# Designing a minibinder against the chemokine SCYA108

The target was SCYA108, a CC chemokine from Epinephelus, a genus of groupers. The sequence used may represent just one domain of the protein.

Target sequence: MKTLVTLALLTLICYLRHSSGTAAVDAVTKDGCCPGVLQRKIPKGFVKDIVNIPNNCHPKAMVFTTVCDEKYCIDADWTWAQIRQEEFNTSKSDFNIHKCAKKGQNV

The site spanned the target's N-terminal helix, a stretch of loop and short helix in its folded core, and its C-terminal tail. The binder was a helical minibinder of 76 residues that met this site mainly with its second helix.

Starting design: SEELMRNFLREMGEAYRDFMRKYREAAERFERYKAQAGGNPEAAAAAEDAEAEMTMLREMYHKRLEEIILEFLAQQ

Structure prediction before any mutation:
């Protein structure tokens, strides 16, 4: 009985890991560079911060930090990212409005 | 072990209900702004943002499910 439940839950974990992707990783190196970039749209309400990586880094990226402190290396040459960064710099009231829903946090 | 199973099921139910509520709210915003998007760049951008929120909420839910399941298995 426990063996069947355990197997089912392990199978579900494999599915969840396979389907979720690993886009949100600690990819930023100690030098502040990104080894690779994504074209991933991040909703405004979840964005806490946007910073460009140093100019000597390649590929060129913006690091989006979410309200859960996850970091995304976003393609800095992507028009969407440039527009989102401009919005962040000029109209911050739409940003960082959600809480990271963790157990035991005030929400 | 019966107590562990009850707590596991409670946490799974809570995660599902929280996700469904937030997802439904984002989907309603998506549909509302999508209907206004013709010729309105601000509405089109809002619809795009709501769609991105739906995607991120689903990913966060999957991660939460994994956390709950792994915690349960570790206590077996």
């Amino acid at each position: 009985m426990k063996t069947l439940v355990t197997l089912a839950l392990l199978t579900l974990i494999c599915y969840l890991r396979h389907s979720s992707g690993t886009a949100a990783v600690d990819a930023v190196t100690k030098d502040g560079c990104c080894p690779g970039v994504l074209q991933r749209k991040i909703p405004k309400g979840f964005v806490k911060d946007i910073v460009n990586i140093p100019n000597n880094c390649h590929p060129k990226a913006m690091v989006f930090t979410t309200v859960c402190d996850e970091k995304y290396c976003i393609d800095a040459d992507w028009t969407w990212a440039q527009i989102r960064q401009e919005e962040f710099n000029t109209s911050k009231s739409d940003f960082n409005i959600h809480k990271c829903a963790k157990k035991g946090q005030n929400v | 072990s019966e107590e562990l199973m009850r707590n596991f099921l409670r946490e799974m139910g809570e995660a599902y209900r929280d996700f469904m509520r937030k997802y439904r709210e984002a989907a309603e915003r998506f549909e509302r702004y999508k209907a206004q998007a013709g010729g309105n760049p601000e509405a089109a951008a809002a619809a795009e943002d709501a769609e991105a929120e739906m995607t991120m909420l689903r990913e966060m839910y999957h991660k939460r499910l994994e956390e709950i399941i792994l915690e349960f298995l570790a206590q077996q």

All structures and effects came from computation, and none was measured in an experiment. Each candidate was made by changing the running best, which at first was the starting design.

## E59A+F72M

Binder E59 formed a salt bridge with target R40, and binder F72 rested on target L9. The mutant E59A+F72M had greatly diminished predicted binding.

A59 made no steady contact, and M72 only grazed target L9. Binder M60 and K63 also lost their partners. A charge pair and a hydrophobic contact had suffered together, so either could have been responsible.

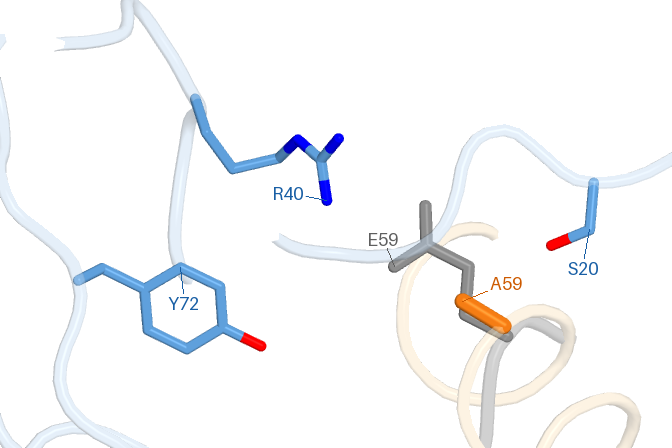
E59A near target S20, R40 and Y72, with the old side chain in gray, the new one in orange and target residues in blue. In every panel, a dashed line is a polar contact in that particular model; only those that persist from model to model count as bonds in the text.

## E53R+E59D

Binder E53 lay against target P43 and F46, while binder E59 paired with target R40. Relative to the running best, E53R+E59D was predicted to weaken the association.

R53 kept target P43 and hydrogen-bonded to the backbone of target V107, but left F46. D59 retained its salt bridge. Placing a positive charge near this basic region may have hurt, as may shortening the acid.

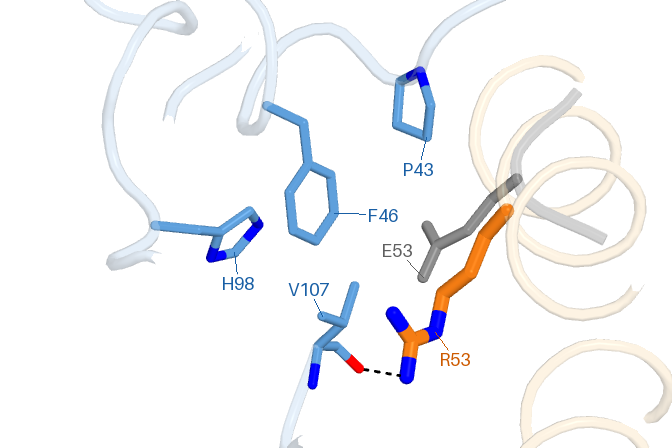
E53R with target P43, F46, H98 and V107.

## D49N+E53Q

Binder D49 touched target P43 and K44, hydrogen-bonded to the K44 backbone and paired with target R84. Binder E53 leaned on target P43 and F46. For D49N+E53Q, the model expected binding to fall sharply.

The binder could no longer be placed reliably. Amides resemble these acids in shape but lack their charge, which suggested that negative charge mattered at one or both positions.

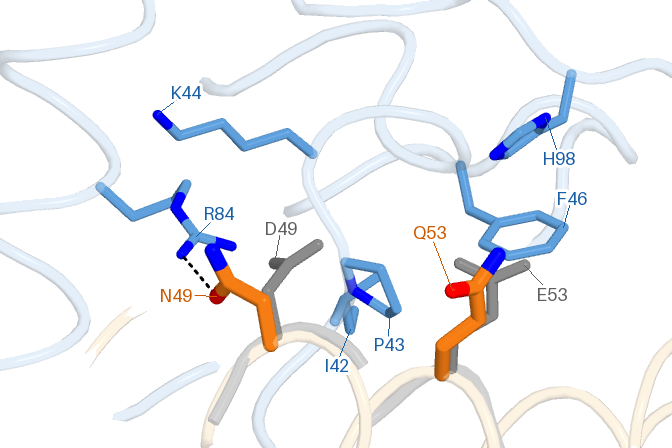
D49N+E53Q with target I42, P43, K44, F46, R84 and H98.

## A52L+M56W

Binder A52 touched only target P43, and binder M56 contacted target I42, P43 and F46. In the mutant A52L+M56W, predicted binding was enhanced, making it the running best.

L52 spread across target K41, I42 and P43. W56 kept the methionine's partners and added target R40 and Y72. The larger side chains probably buried more of this patch, outweighing packing lost at binder E48, D49 and M60. Their separate shares were unresolved.

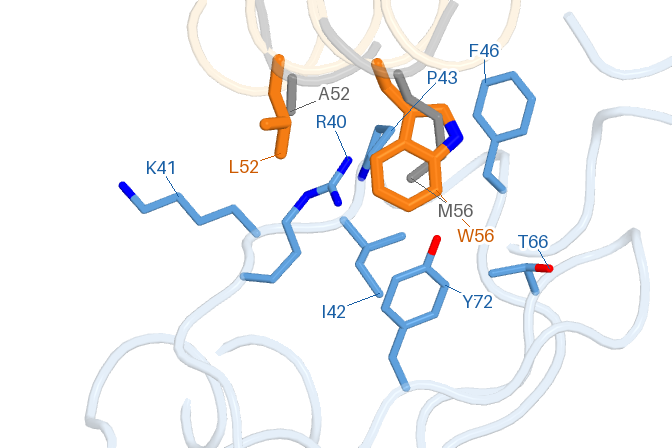
A52L+M56W with target R40, K41, I42, P43, F46, T66 and Y72.

## W56F+Y61F

Binder W56 covered target R40, I42, P43, F46 and Y72, whereas binder Y61 had no steady partner. Compared with the running best, W56F+Y61F weakened the modelled association.

F56 no longer reached target Y72, and binder L52 slipped off target I42. F61 remained out of contact. The smaller ring at 56 was the likelier cause, though an indirect effect at 61 remained possible.

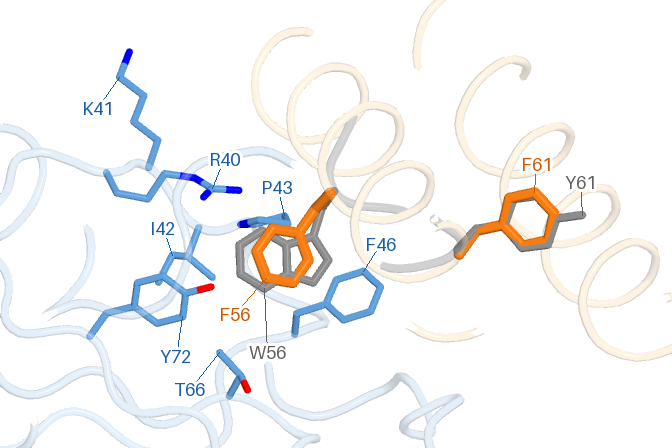
W56F+Y61F with target R40, K41, I42, P43, F46, T66 and Y72.

## E59V+L70F

Binder E59 held the salt bridge to target R40, and binder L70 sat on target I13. For E59V+L70F, binding was expected to drop steeply.

V59 touched target R40 but could not complement its charge. F70 contacted target I13 and R17, while binder D49 and E53 lost some packing. The missing salt bridge was again a plausible cause.

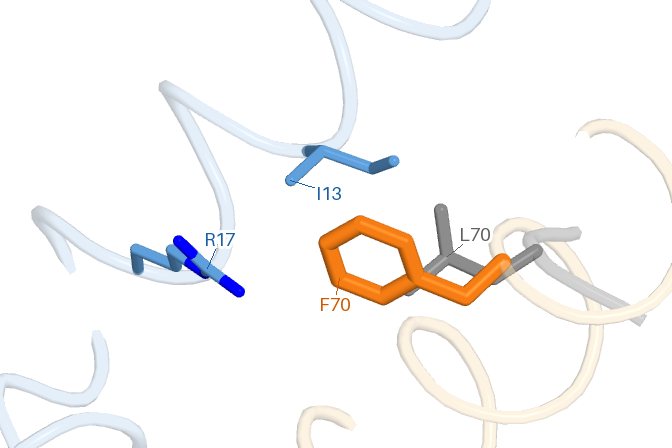
L70F with target I13 and R17.

## L52M+F72Q

Binder L52 lay across target K41, I42 and P43, and binder F72 met target L9. The mutant L52M+F72Q showed diminished binding in the prediction.

M52 exchanged target I42 for W80. Q72 still touched target L9, and binder Q76 gained a hydrogen bond to target T6. Methionine may have fitted less snugly than branched leucine, and polar glutamine was probably a poorer partner for L9.

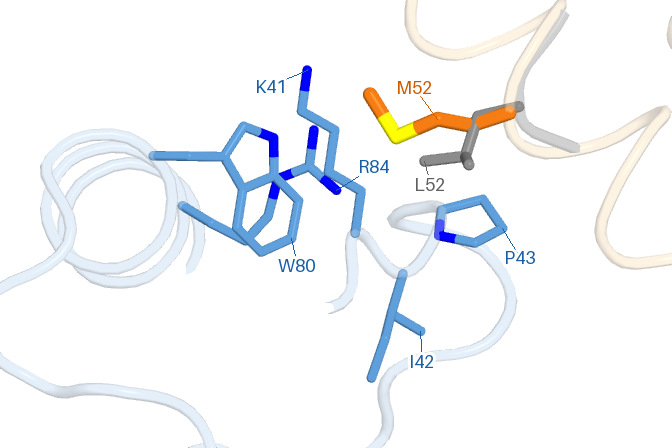
L52M with target K41, I42, P43, W80 and R84.

## L57F+L70Y

Binder L57 contacted target F46, and binder L70 contacted target I13. Relative to the running best, L57F+L70Y did not appreciably alter the predicted association and was not kept.

F57 added target H98, and Y70 added packing and a hydrogen bond with target R17. However, binder L52 lost target I42 and binder E53 lost target F46. Gains and losses may have cancelled.

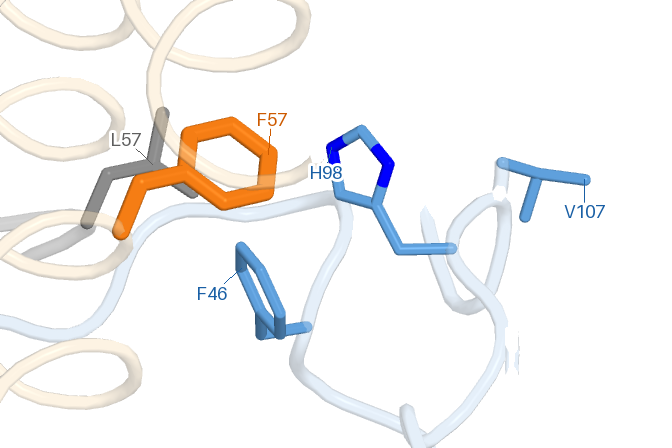
L57F with target F46, H98 and V107.

## L57M

Binder L57 rested against the ring of target F46. For L57M, the model expected binding to hold, and leucine stayed.

M57 made the same contact. The position appeared to accept various hydrophobic side chains.

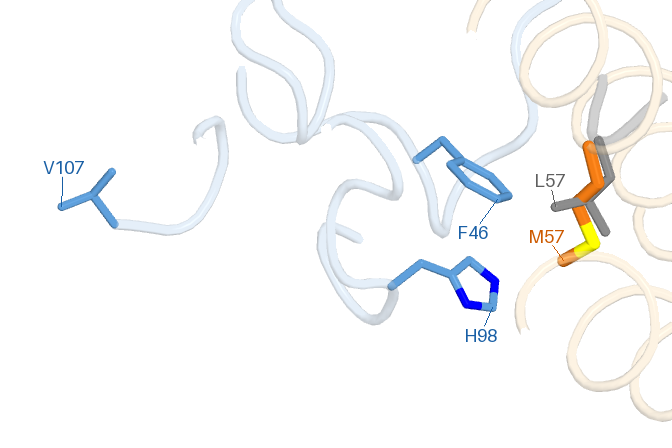
L57M with target F46, H98 and V107.

## H62A

Binder H62 touched target L16 and hydrogen-bonded to target S19. The H62A mutant had enhanced predicted binding and became the running best.

A62 nestled against target S19. Elsewhere, binder K63 reached target S20, binder R64 met target K102, and binder K22 hydrogen-bonded to the backbone of target K99. This lone change gave up a hydrogen bond, but removing bulk probably let the surfaces settle closer.

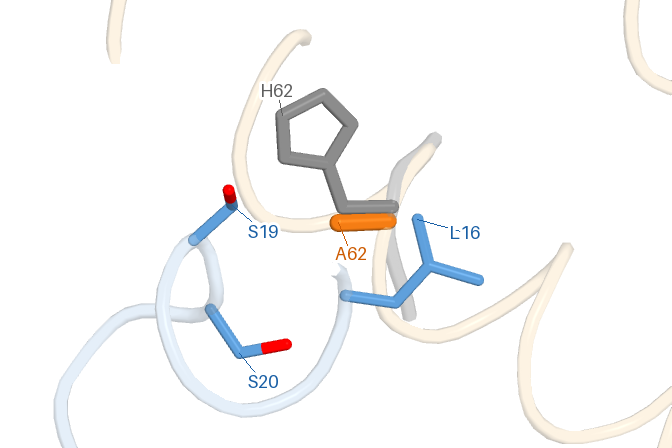
H62A with target L16, S19 and S20.

## K22F+E67S

Binder K22, on the first helix, touched target H98 and bonded to the K99 backbone. Binder E67 only brushed target K102. Against the running best, K22F+E67S left the computed association about the same and was not adopted.

Neither new residue made a steady contact. Binder E11 paired with target K103 and binder M60 regained target F46, perhaps compensating.

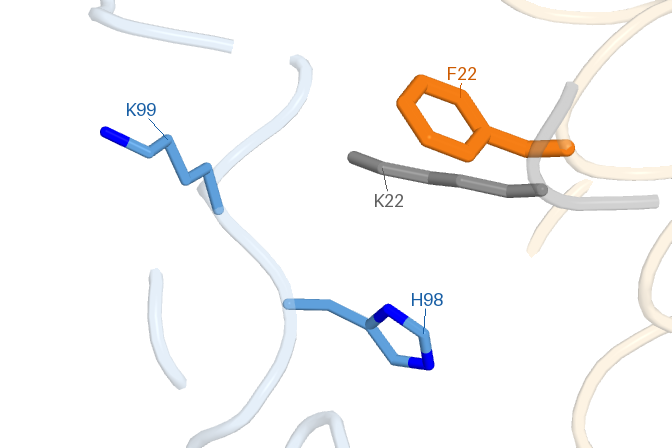
K22F with target H98 and K99.

## E59A+E66H

Binder E59 paired with target R40. Binder E66 lay against target L16 and R17 and formed a salt bridge with R17. For E59A+E66H, the model expected a large fall in binding.

A59 scarcely reached target S20, and H66 touched target I13 instead of the arginine. Leaving both arginines without their acidic partners probably explained the loss.

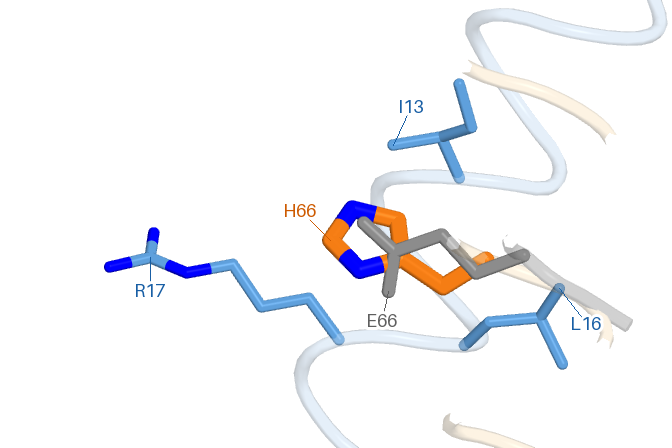
E66H with target I13, L16 and R17.

## L52M+A62V

Binder L52 contacted target K41, I42 and P43, and binder A62 sat against target S19. Predicted binding of the mutant L52M+A62V was greatly diminished.

M52 again traded target I42 for W80. V62 touched target L16 instead of S19, and binder K63 lost target S20. Valine may have undone the close approach that alanine allowed, and it also favors helices less, but methionine could have shared the blame.

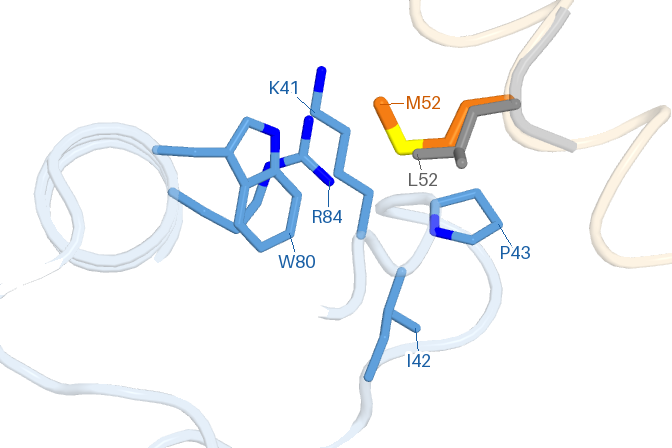
L52M with target K41, I42, P43, W80 and R84.

## L52F+L73D

Binder L52 covered target K41, I42 and P43, while binder L73 lay on target L9 and L10. Relative to the running best, L52F+L73D was predicted to weaken the association severely.

No dependable binding arrangement emerged. Aspartate would have put a charge against the target's leucines, and phenylalanine may have been too bulky at 52. Either could have disrupted the interface.

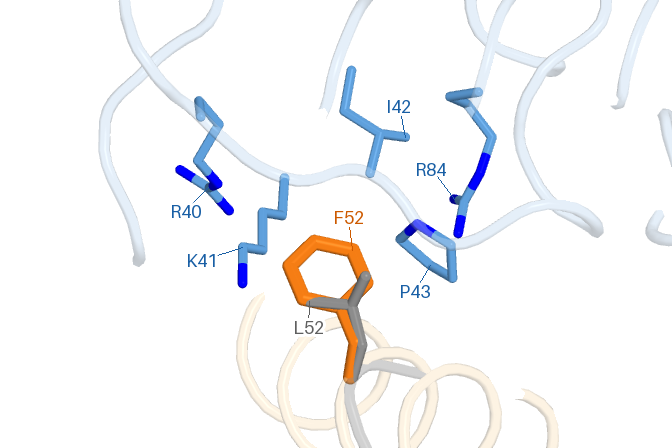
L52F laid onto the earlier design's pose, with target R40, K41, I42, P43 and R84.

## W56M+A62Q

Binder W56 spanned target R40, I42, P43, F46 and Y72, and binder A62 touched target S19. For W56M+A62Q, binding was expected to fall.

M56 lost target R40 and Y72. Q62 met target L16, and binder K63 again left target S20. The result fitted a preference for a large ring at 56 and a small residue at 62, without separating the two.

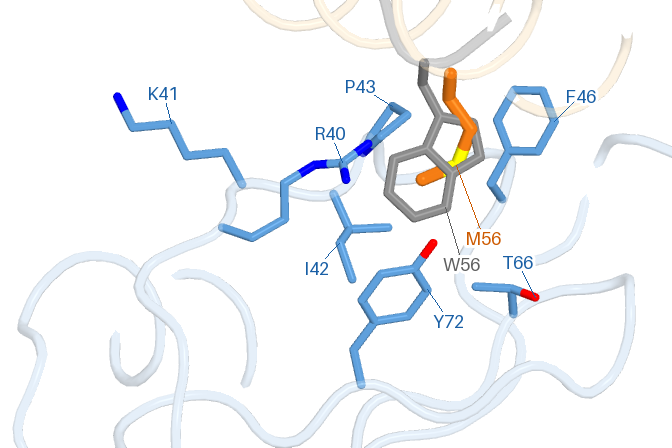
W56M with target R40, K41, I42, P43, F46, T66 and Y72.

## K22R+E67S

Binder K22 contacted target H98 and the K99 backbone, and binder E67 lay just within reach of target K102. The mutant K22R+E67S showed enhanced binding in the model and became the running best.

R22 kept the backbone hydrogen bond, while S67 had no steady partner. Since K22F+E67S shared the serine, arginine accounted for the advantage over that candidate. Its guanidinium group may have suited the backbone carbonyl, but the contacts did not explain why this pair outperformed the running best.

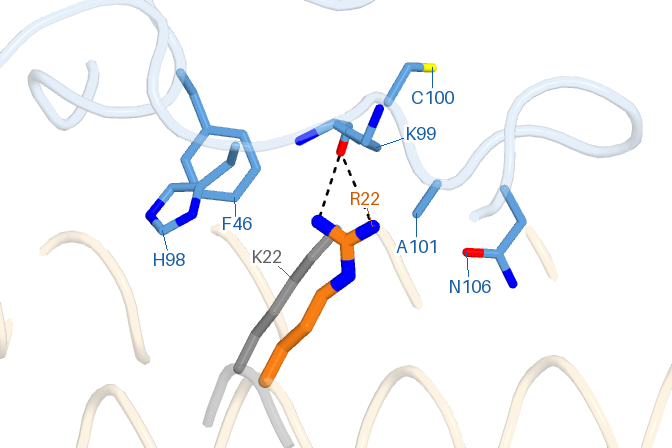
K22R with target F46, H98, K99, C100, A101 and N106.

## R22F+A35P

Binder R22 hydrogen-bonded to the backbone of target K99, and binder A35 had no steady target contact. Compared with the running best, R22F+A35P weakened the predicted association and was discarded.

F22 could not form that bond and only skimmed target H98. P35 stayed out of contact but may have disturbed the first helix. The drop agreed with the earlier advantage of arginine over phenylalanine.

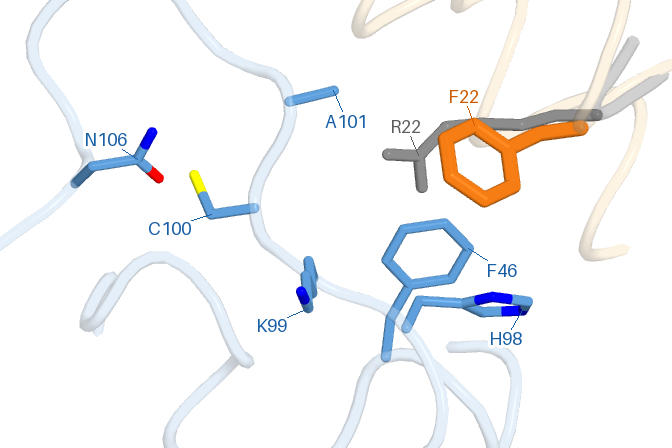
R22F with target F46, H98, K99, C100, A101 and N106.

## The final design

The overall best carried K22R+A52L+M56W+H62A+E67S. It was predicted to bind far better than the starting design, with a confidently modelled interface.

Final design: SEELMRNFLREMGEAYRDFMRRYREAAERFERYKAQAGGNPEAAAAAEDAELEMTWLREMYAKRLESIILEFLAQQ

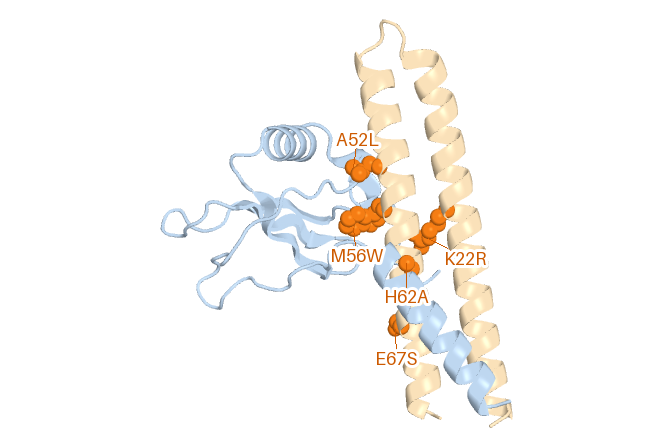
The whole final complex, with the target in pale blue, the binder in pale orange and side chains that differ from the start as orange spheres.

## What this target wants from a binder

The predictions favored leucine at binder position 52 and tryptophan at 56, covering the target patch around I42, P43, F46 and Y72. They also favored keeping the surrounding acids: binder D49 for target R84, E53 near target P43 and H98, E59 for target R40, and E66 for target R17. Along the target's N-terminal helix, the interface rested on hydrophobic binder residues L65, I69, L70, F72 and L73.

Alanine was preferred at binder position 62, opposite target S19 and S20, and arginine at 22, beside the backbone of target K99. Binder position 57 tolerated other hydrophobic residues.

The predictions argued against neutralizing the acids, shrinking binder W56, replacing binder L52 with methionine or phenylalanine, enlarging binder A62, or setting polar groups against target L9 and L10. Most of these warnings came from paired changes, so their assignment to single positions remained an inference.